The target is a bacterial MerR family transcriptional regulator.

Target sequence: MVYTVGEMAKLLGVAASTLRYYDKEGLLPFVERSSGGIRMFRESDIEWLQVISCMKKAGMSIKDIRQYIEMALQGDDTIDLRLAMFRRQQEVLKQQMAELQHTMEMVDYKCWYYETAKEAGTVDAPQKMELAEVPERFRKIRQELRTAPGTAATI

Starting binder sequence: GLSPATRRQLEAIGRGFLRARAALAAAGNDDPDDRAQVTLQFYNRAEDVFQRLPESEREGWNDWVERFMDAAER

Computed backbone of the complex, before any changes:
Amino acid sequence: MVYTVGEMAKLLGVAASTLRYYDKEGLLPFVERSSGGIRMFRESDIEWLQVISCMKKAGMSIKDIRQYIEMALQGDDTIDLRLAMFRRQQEVLKQQMAELQHTMEMVDYKCWYYETAKEAGTVDAPQKMELAEVPERFRKIRQELRTAPGTAATI
Amino acid sequence: GLSPATRRQLEAIGRGFLRARAALAAAGNDDPDDRAQVTLQFYNRAEDVFQRLPESEREGWNDWVERFMDAAER
Repeated sequence: MVYTVGEMAKLLGVAASTLRYYDKEGLLPFVERSSGGIRMFRESDIEWLQVISCMKKAGMSIKDIRQYIEMALQGDDTIDLRLAMFRRQQEVLKQQMAELQHTMEMVDYKCWYYETAKEAGTVDAPQKMELAEVPERFRKIRQELRTAPGTAATI
Repeated sequence: GLSPATRRQLEAIGRGFLRARAALAAAGNDDPDDRAQVTLQFYNRAEDVFQRLPESEREGWNDWVERFMDAAER
């Protein structure tokens, strides 16, 4: 079974312009061309395209994705290099997850802050709480958000 | 066609792309791989919009993206 770019995009549920961009950037060396130069996608290309999409969503650079494809086409001799590439990206994602987790903790604190204010009818209630009165999980974030010289600037 | 909400999302994504392109230019960076990377990020974000579109808007999405990229390359 042979698919055009548009048919493959429809099969995968992705935009055709995305696949044309992959082709333009040399990410599809495994895709055959007809004698007229038309890309001929096969079902065996689906896995390659899904891996490219995963690497893209994982934040890997286009240079890394191109390099990965070249290494994968070389076979087992490049397994260690491919592992190293994903280990580096794993570390990048761990750092991004830590930053996002910190952001979620700050938002969770604000939800608690305004839930407390809503119950009391005033922002003075959570604003004037001593640290010991603040739920333990929010104490670090509360200290981080308070500015010297003014606690009133905490919003 | 595109709903007004979808158009606004794509326009915001387009502005992000133009800002990233301008940052490369301001730094004197004409590395083709860095330019391709900025374009890849545009497609990442635009694809997220595409995935949530009803079928009736997908042709409009493709048309908008093509016109945007053509204009941005001038």

All structures and binding effects described here were computed by a predictive model, and none was measured experimentally.

The first mutant put phenylalanine in place of the binder's Leu40, in helix 2, and methionine in place of Asn62, in helix 3. Neither old residue had definable contacts, since the starting design could not be placed reliably. The result was a large predicted gain, and this mutant became the incumbent, the best design so far. Phe40 lay against the target's Tyr21, Lys56, Ile62 and Ile65, its backbone hydrogen-bonding to Tyr21, while Met62 found no lasting partner. An aromatic ring plausibly suited this largely nonpolar patch, although the edits were not separated.

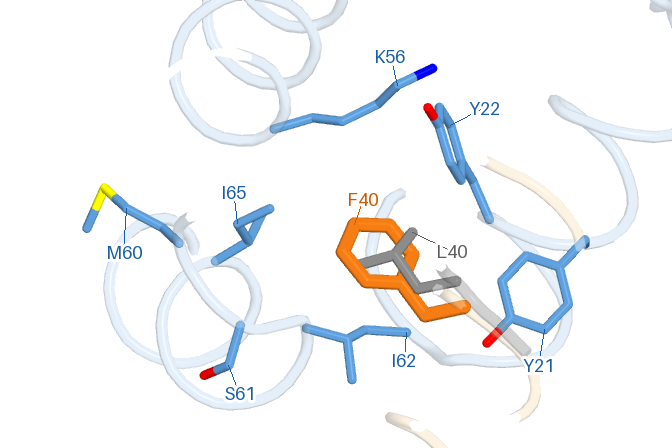
Phenylalanine in place of Leu40 near the target's Tyr21, Lys56, Ile62 and Ile65, with the old side chain gray, the new one orange and target residues blue. Dashes in these pictures mark polar contacts in a single prediction; some don't hold up in repeat predictions, and the text doesn't count them.

Mutant 2 had arginine in place of Asp33 and glutamine in place of Tyr43, both in helix 2. The aspartate had formed salt bridges with the target's Lys63 and Arg66, and the tyrosine had rested against its Tyr21. Binding was predicted to weaken sharply, and no reliable arrangement remained. Charge repulsion and the loss of an aromatic contact could each have contributed.

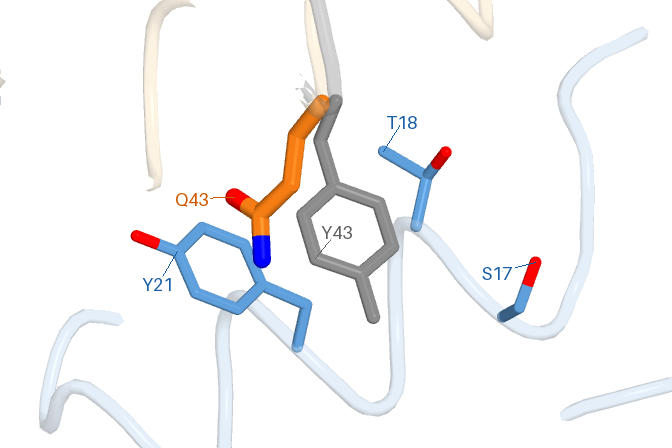
Glutamine in place of Tyr43, overlaid on the incumbent's pose, with the target's Ser17, Thr18 and Tyr21.

Mutant 3 carried leucine in place of Tyr43, the neighbor of the target's Tyr21, and phenylalanine in place of Glu47. That helix 2 glutamate had touched the target's Val14 and hydrogen-bonded to Thr18 and the Ala15 backbone. A large predicted loss followed, again without a dependable docking position. Phenylalanine cannot replace a carboxylate's hydrogen bonds, though the leucine may also have mattered.

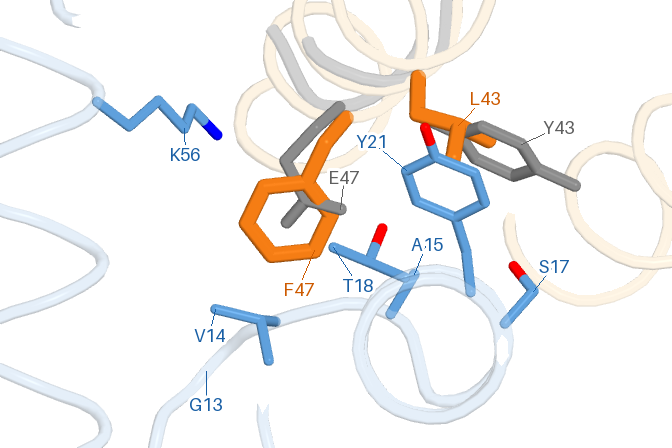
Leucine in place of Tyr43 and phenylalanine in place of Glu47, overlaid on the incumbent's pose, near the target's Ala15, Thr18 and Tyr21.

Phenylalanine in place of Tyr43, alone in mutant 4, removed only the hydroxyl from the ring touching the target's Tyr21. It was computed to be unfavorable. Phe43 reached the target's Ser17, Thr18 and Tyr21, but the binder's Glu47 lost its hydrogen bond to the Ala15 backbone. A polar group on this ring may help maintain the neighboring interactions.

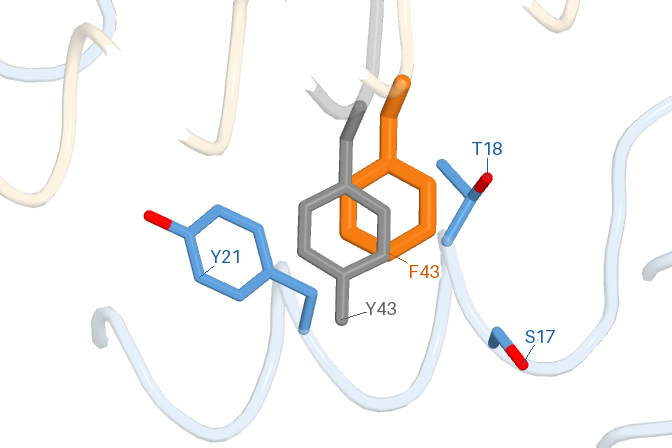
Phenylalanine in place of Tyr43, with the target's Ser17, Thr18 and Tyr21.

Mutant 5 combined arginine in place of Gln9, in helix 1, with aspartate in place of Met62 and tyrosine in place of Glu66, in helix 3. Of the old residues, only Glu66 had reached the target, grazing Arg20. The combination was predicted to strengthen binding, and all three edits were carried forward. Asp62 hydrogen-bonded to the side chain and backbone of the target's Ser17, Tyr66 leaned on the same serine, and Arg9 made no persistent contact. The new hold near the start of a target helix, where backbone amides welcome a carboxylate, probably outweighed the salt bridges lost to the target's Arg66 and Lys24.

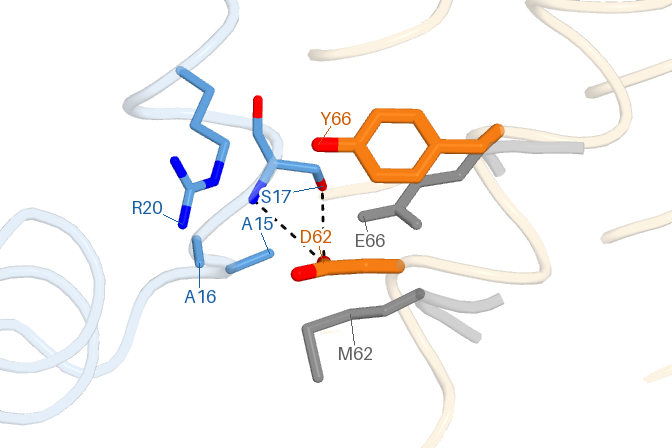
Aspartate in place of Met62 and tyrosine in place of Glu66, with the target's Ala15, Ala16, Ser17 and Arg20.

In mutant 6, tyrosine stood in place of Trp61, a helix 3 residue that had only brushed the target's Ala15 and Ser17. This brought a predicted gain and a new incumbent. Tyr61 settled against Ala15, while the binder's Val65 met Ser17, Tyr66 met Arg20, and Glu73 regained its salt bridge to Lys24. The smaller ring may have let helix 3 seat more closely.

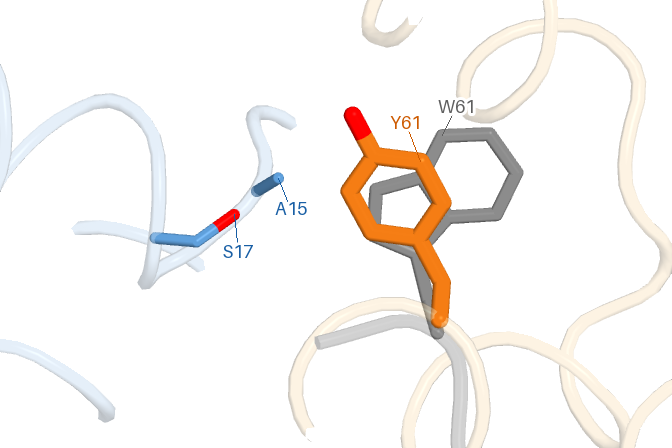
Tyrosine in place of Trp61, with the target's Ala15 and Ser17.

Mutant 7 introduced tryptophan in place of Asp33, which had paired with the target's Lys63, and threonine in place of Tyr61, which had covered its Ala15. The pair was computed to be strongly unfavorable, leaving the binder's position uncertain. Losing a salt bridge and shortening a packing side chain were both plausible causes.

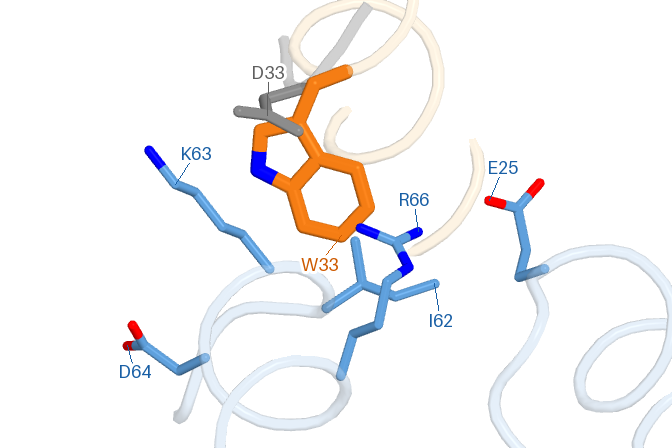
Tryptophan in place of Asp33, overlaid on the incumbent's pose, near the target's Lys63 and Arg66.

Mutant 8 had tyrosine in place of Phe40 and leucine in place of Phe50, both in helix 2. Phe40 had occupied the patch around the target's Tyr21 and Ile62, and Phe50 had covered its Val14 and Ala15. The predicted loss was large. Tyr40 kept the old contacts and added a hydrogen bond to the target's Met60 backbone, whereas Leu50 lost Val14 and helix 3 gave up contacts with Ala16 and Arg20. Burying a hydroxyl may have been costly, but the contacts did not clearly explain so large an effect.

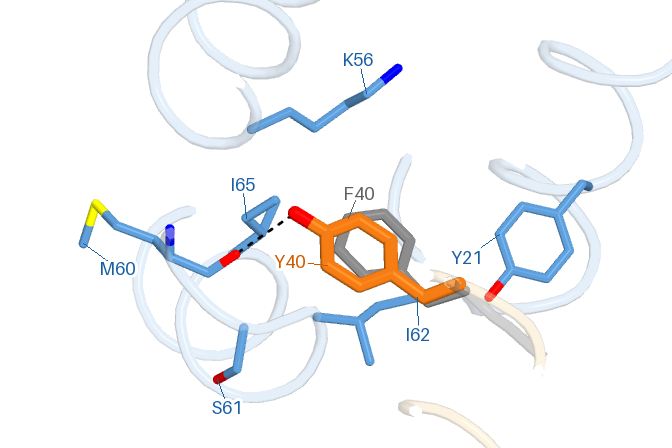
Tyrosine in place of Phe40, near the target's Tyr21, Lys56, Met60 and Ile62.

Mutant 9 put leucine in place of Phe50, Asp62 and Tyr66. These had respectively covered the target's Val14 and Ala15, hydrogen-bonded to Ser17, and both touched and hydrogen-bonded to Arg20. The edits were predicted to weaken binding greatly. Leu50 retained its partners, but Leu62 touched only Ala15 and Leu66 disengaged. Leucine side chains cannot hydrogen-bond, which probably left helix 3 poorly matched to this polar surface.

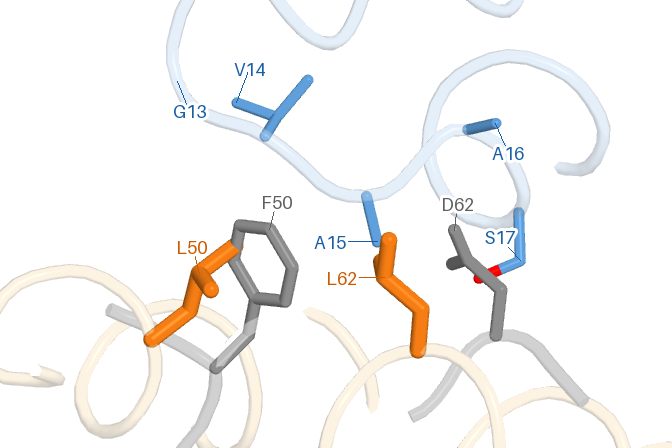
Leucine in place of Phe50 and Asp62, near the target's Val14, Ala15, Ala16 and Ser17.

Mutant 10 carried tryptophan in place of Asn44, leucine in place of Tyr61 and tryptophan in place of Tyr66. Asn44, in helix 2, had touched the target's Lys56, while Tyr61 had met Ala15 and Tyr66 had met Ser17 and Arg20. Together the edits gave a large predicted loss. Trp44 spread across Lys56 and Lys57, but Leu61 only skimmed Ala15 and Trp66 had no stable contact. The added surface on helix 2 apparently could not offset the loosening of helix 3.

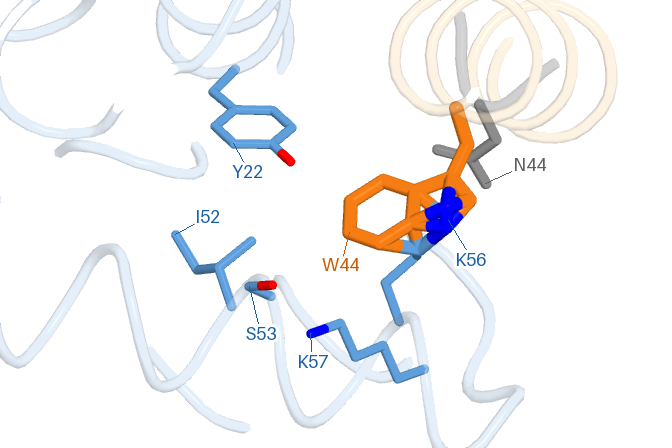
Tryptophan in place of Asn44, near the target's Lys56 and Lys57.

Mutant 11 had isoleucine in place of Gln37, a helix 2 residue that had touched the target's Ser61 and hydrogen-bonded to its Ile62 backbone. Binding was predicted to weaken. Ile37 made no sustained contact, and the binder's Phe40 lost its backbone hydrogen bond to Tyr21. The glutamine's long, polar side chain had probably tethered this part of the helix to the target's loop.

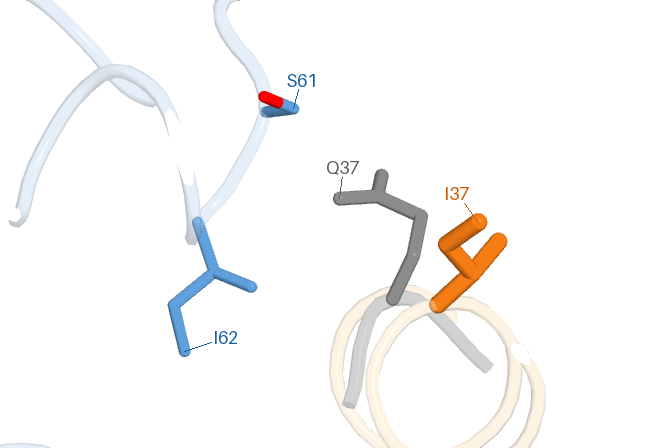
Isoleucine in place of Gln37, with the target's Ser61 and Ile62.

Serine in place of Glu55, in mutant 12, changed a helix 3 residue that had formed a salt bridge with the target's Lys10. Predicted binding was essentially unchanged, and the incumbent stayed. Ser55 had no steady partner, suggesting that the bridge was worth little, as is common for charge pairs exposed to water.

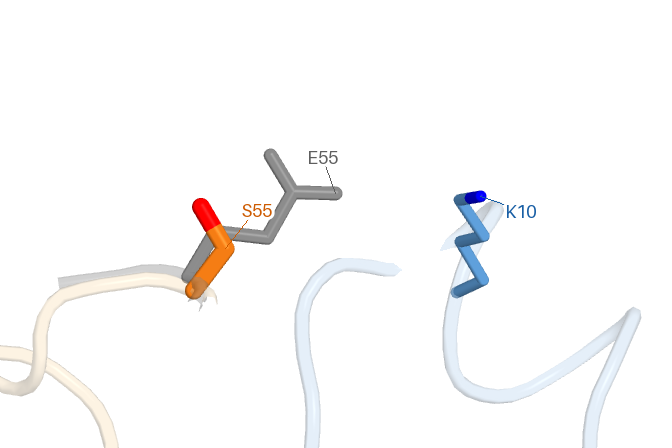
Serine in place of Glu55, with the target's Lys10.

Mutant 13 put glutamate in place of Phe40, whose ring had contacted the target's Tyr21, Lys56, Ser61, Ile62 and Ile65. This was computed to be highly unfavorable, and the binder could no longer be positioned with confidence. A charged group was probably a poor substitute for a ring among these nonpolar surfaces.

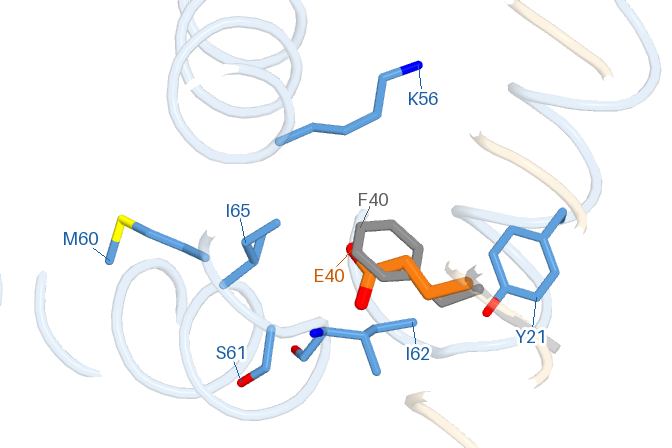
Glutamate in place of Phe40, overlaid on the incumbent's pose, near the target's Tyr21, Lys56, Ile62 and Ile65.

Mutant 14 paired serine in place of Glu55, the partner of the target's Lys10, with isoleucine in place of Val65, which had touched its Ser17 from helix 3. The computed effect was about neutral, so neither edit was kept. Ser55 again lacked a contact, and Ile65 preserved the one with Ser17, its extra carbon apparently adding little.

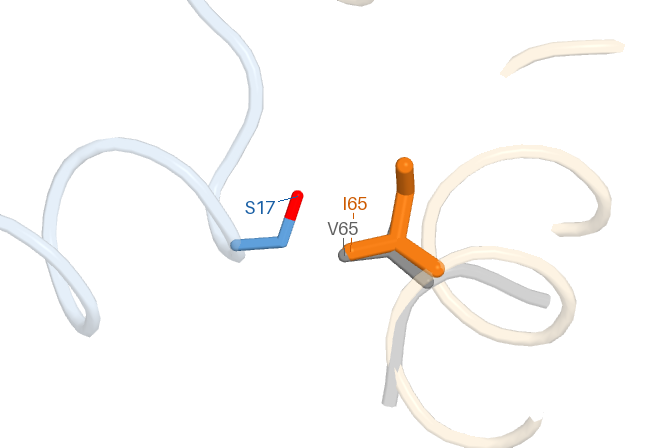
Isoleucine in place of Val65, with the target's Ser17.

Mutant 15 had histidine in place of Tyr43, which had adjoined the target's Tyr21, and leucine in place of Phe50, which had covered its Val14 and Ala15. Predicted binding stayed about level, and the incumbent was retained. His43 still met Tyr21, consistent with a polar ring suiting this position. Leu50 made only glancing contact with Ala15, but the binder's Glu47 and Asp33 gained salt bridges to the target's Lys56 and Arg66. Tolerance of leucine here suggested that the other edits had driven the losses in mutants 8 and 9.

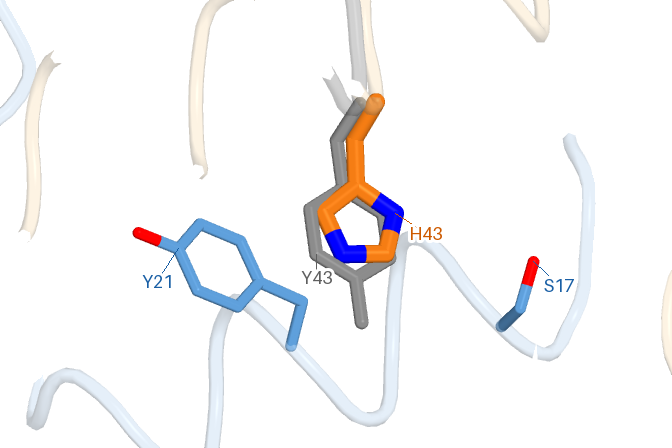
Histidine in place of Tyr43, with the target's Ser17 and Tyr21.

Mutant 16 altered helix 3 with arginine in place of Glu55, phenylalanine in place of Asp62 and aspartate in place of Glu73. The old carboxylates had engaged the target's Lys10, Ser17 and Lys24, respectively. A large predicted loss resulted. Arg55 found no partner, Phe62 touched only Ala15, and the shorter Asp73 scarcely reached Lys24. The binder's Val65 and Tyr66 also left Ser17, hinting that Asp62 had helped hold its neighbors there, although no mutant isolated its role.

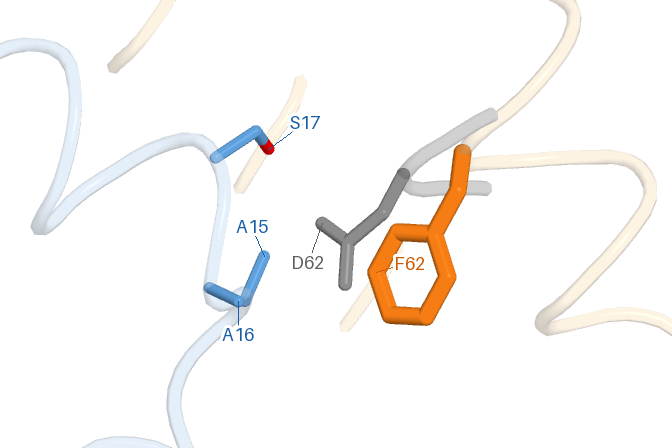
Phenylalanine in place of Asp62, with the target's Ala15, Ala16 and Ser17.

Mutant 17 combined glutamate in place of Phe40 with isoleucine in place of Tyr43. Both rings had flanked the target's Tyr21, with Phe40 extending to its Ile62 and Ile65. The pair was predicted to weaken binding severely. Ile43 kept Tyr21, but Glu40 touched only the target's Ser61 and Ile62, hydrogen-bonding to the latter's backbone, while the binder's Gln37 lost those same partners. Given mutant 13, the glutamate alone could have accounted for the loss.

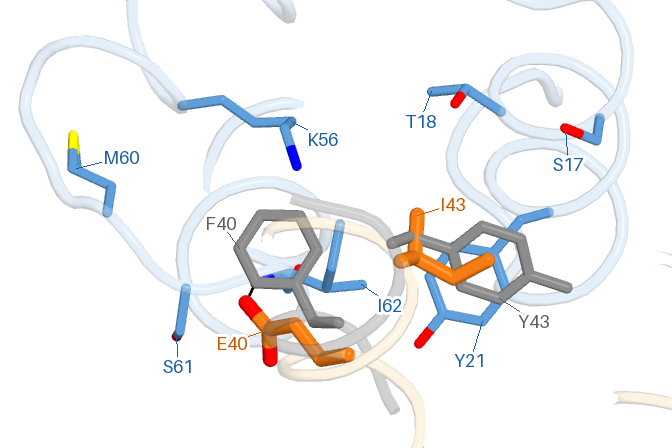
Glutamate in place of Phe40 and isoleucine in place of Tyr43, near the target's Tyr21, Ser61 and Ile62.

Mutant 18 placed aspartate in place of Phe40, the ring nestled among the target's Tyr21, Lys56, Ser61, Ile62 and Ile65. The outcome was a predicted loss, though smaller than with glutamate. Asp40 hydrogen-bonded to Tyr21, formed a salt bridge with Lys56 and still touched Ile62, but no longer reached Ser61 or Ile65. These polar interactions seemed to repay only part of the lost nonpolar contact.

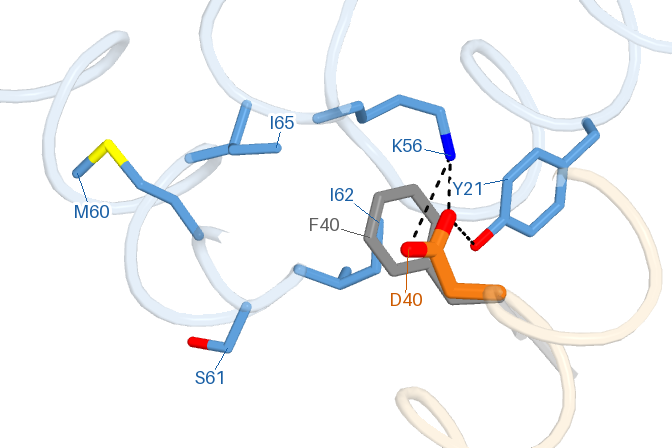
Aspartate in place of Phe40, near the target's Tyr21, Lys56, Ile62 and Ile65.

The best design overall was mutant 6, which had a confidently modelled interface and a large predicted gain over the start. It differed from the starting binder by Arg9, Phe40, Tyr61, Asp62 and Tyr66.

Final binder sequence: GLSPATRRRLEAIGRGFLRARAALAAAGNDDPDDRAQVTFQFYNRAEDVFQRLPESEREGYDDWVYRFMDAAER

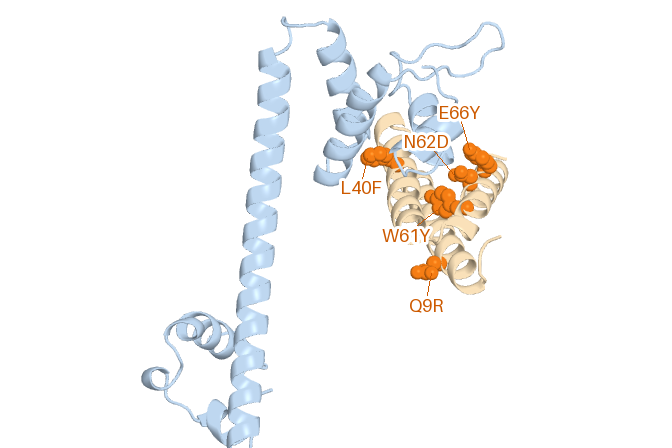
The final complex, with the target pale blue, the binder pale orange and side chains that differ from the start shown as orange spheres.

The predictions favored a binder that engaged this target with helices 2 and 3. On helix 2, they favored phenylalanine at position 40 against the target's Tyr21, Lys56, Ile62 and Ile65, a polar ring at 43 beside Tyr21, and glutamine at 37 to reach the target's Ile62 backbone. On helix 3, they favored tyrosine at 61 over the target's Ala15. With evidence only from combined edits, they also supported aspartate at 62 for the target's Ser17, tyrosine at 66 for Arg20, glutamate at 47 for Thr18 and the Ala15 backbone, and aspartate at 33 for Lys63. Binder positions 50, 55 and 65 tolerated some change. The edits to avoid, by these predictions, were acidic residues at 40, loss of the ring's polar group at 43, and nonpolar replacements for the side chains that hydrogen-bonded to the target's backbone.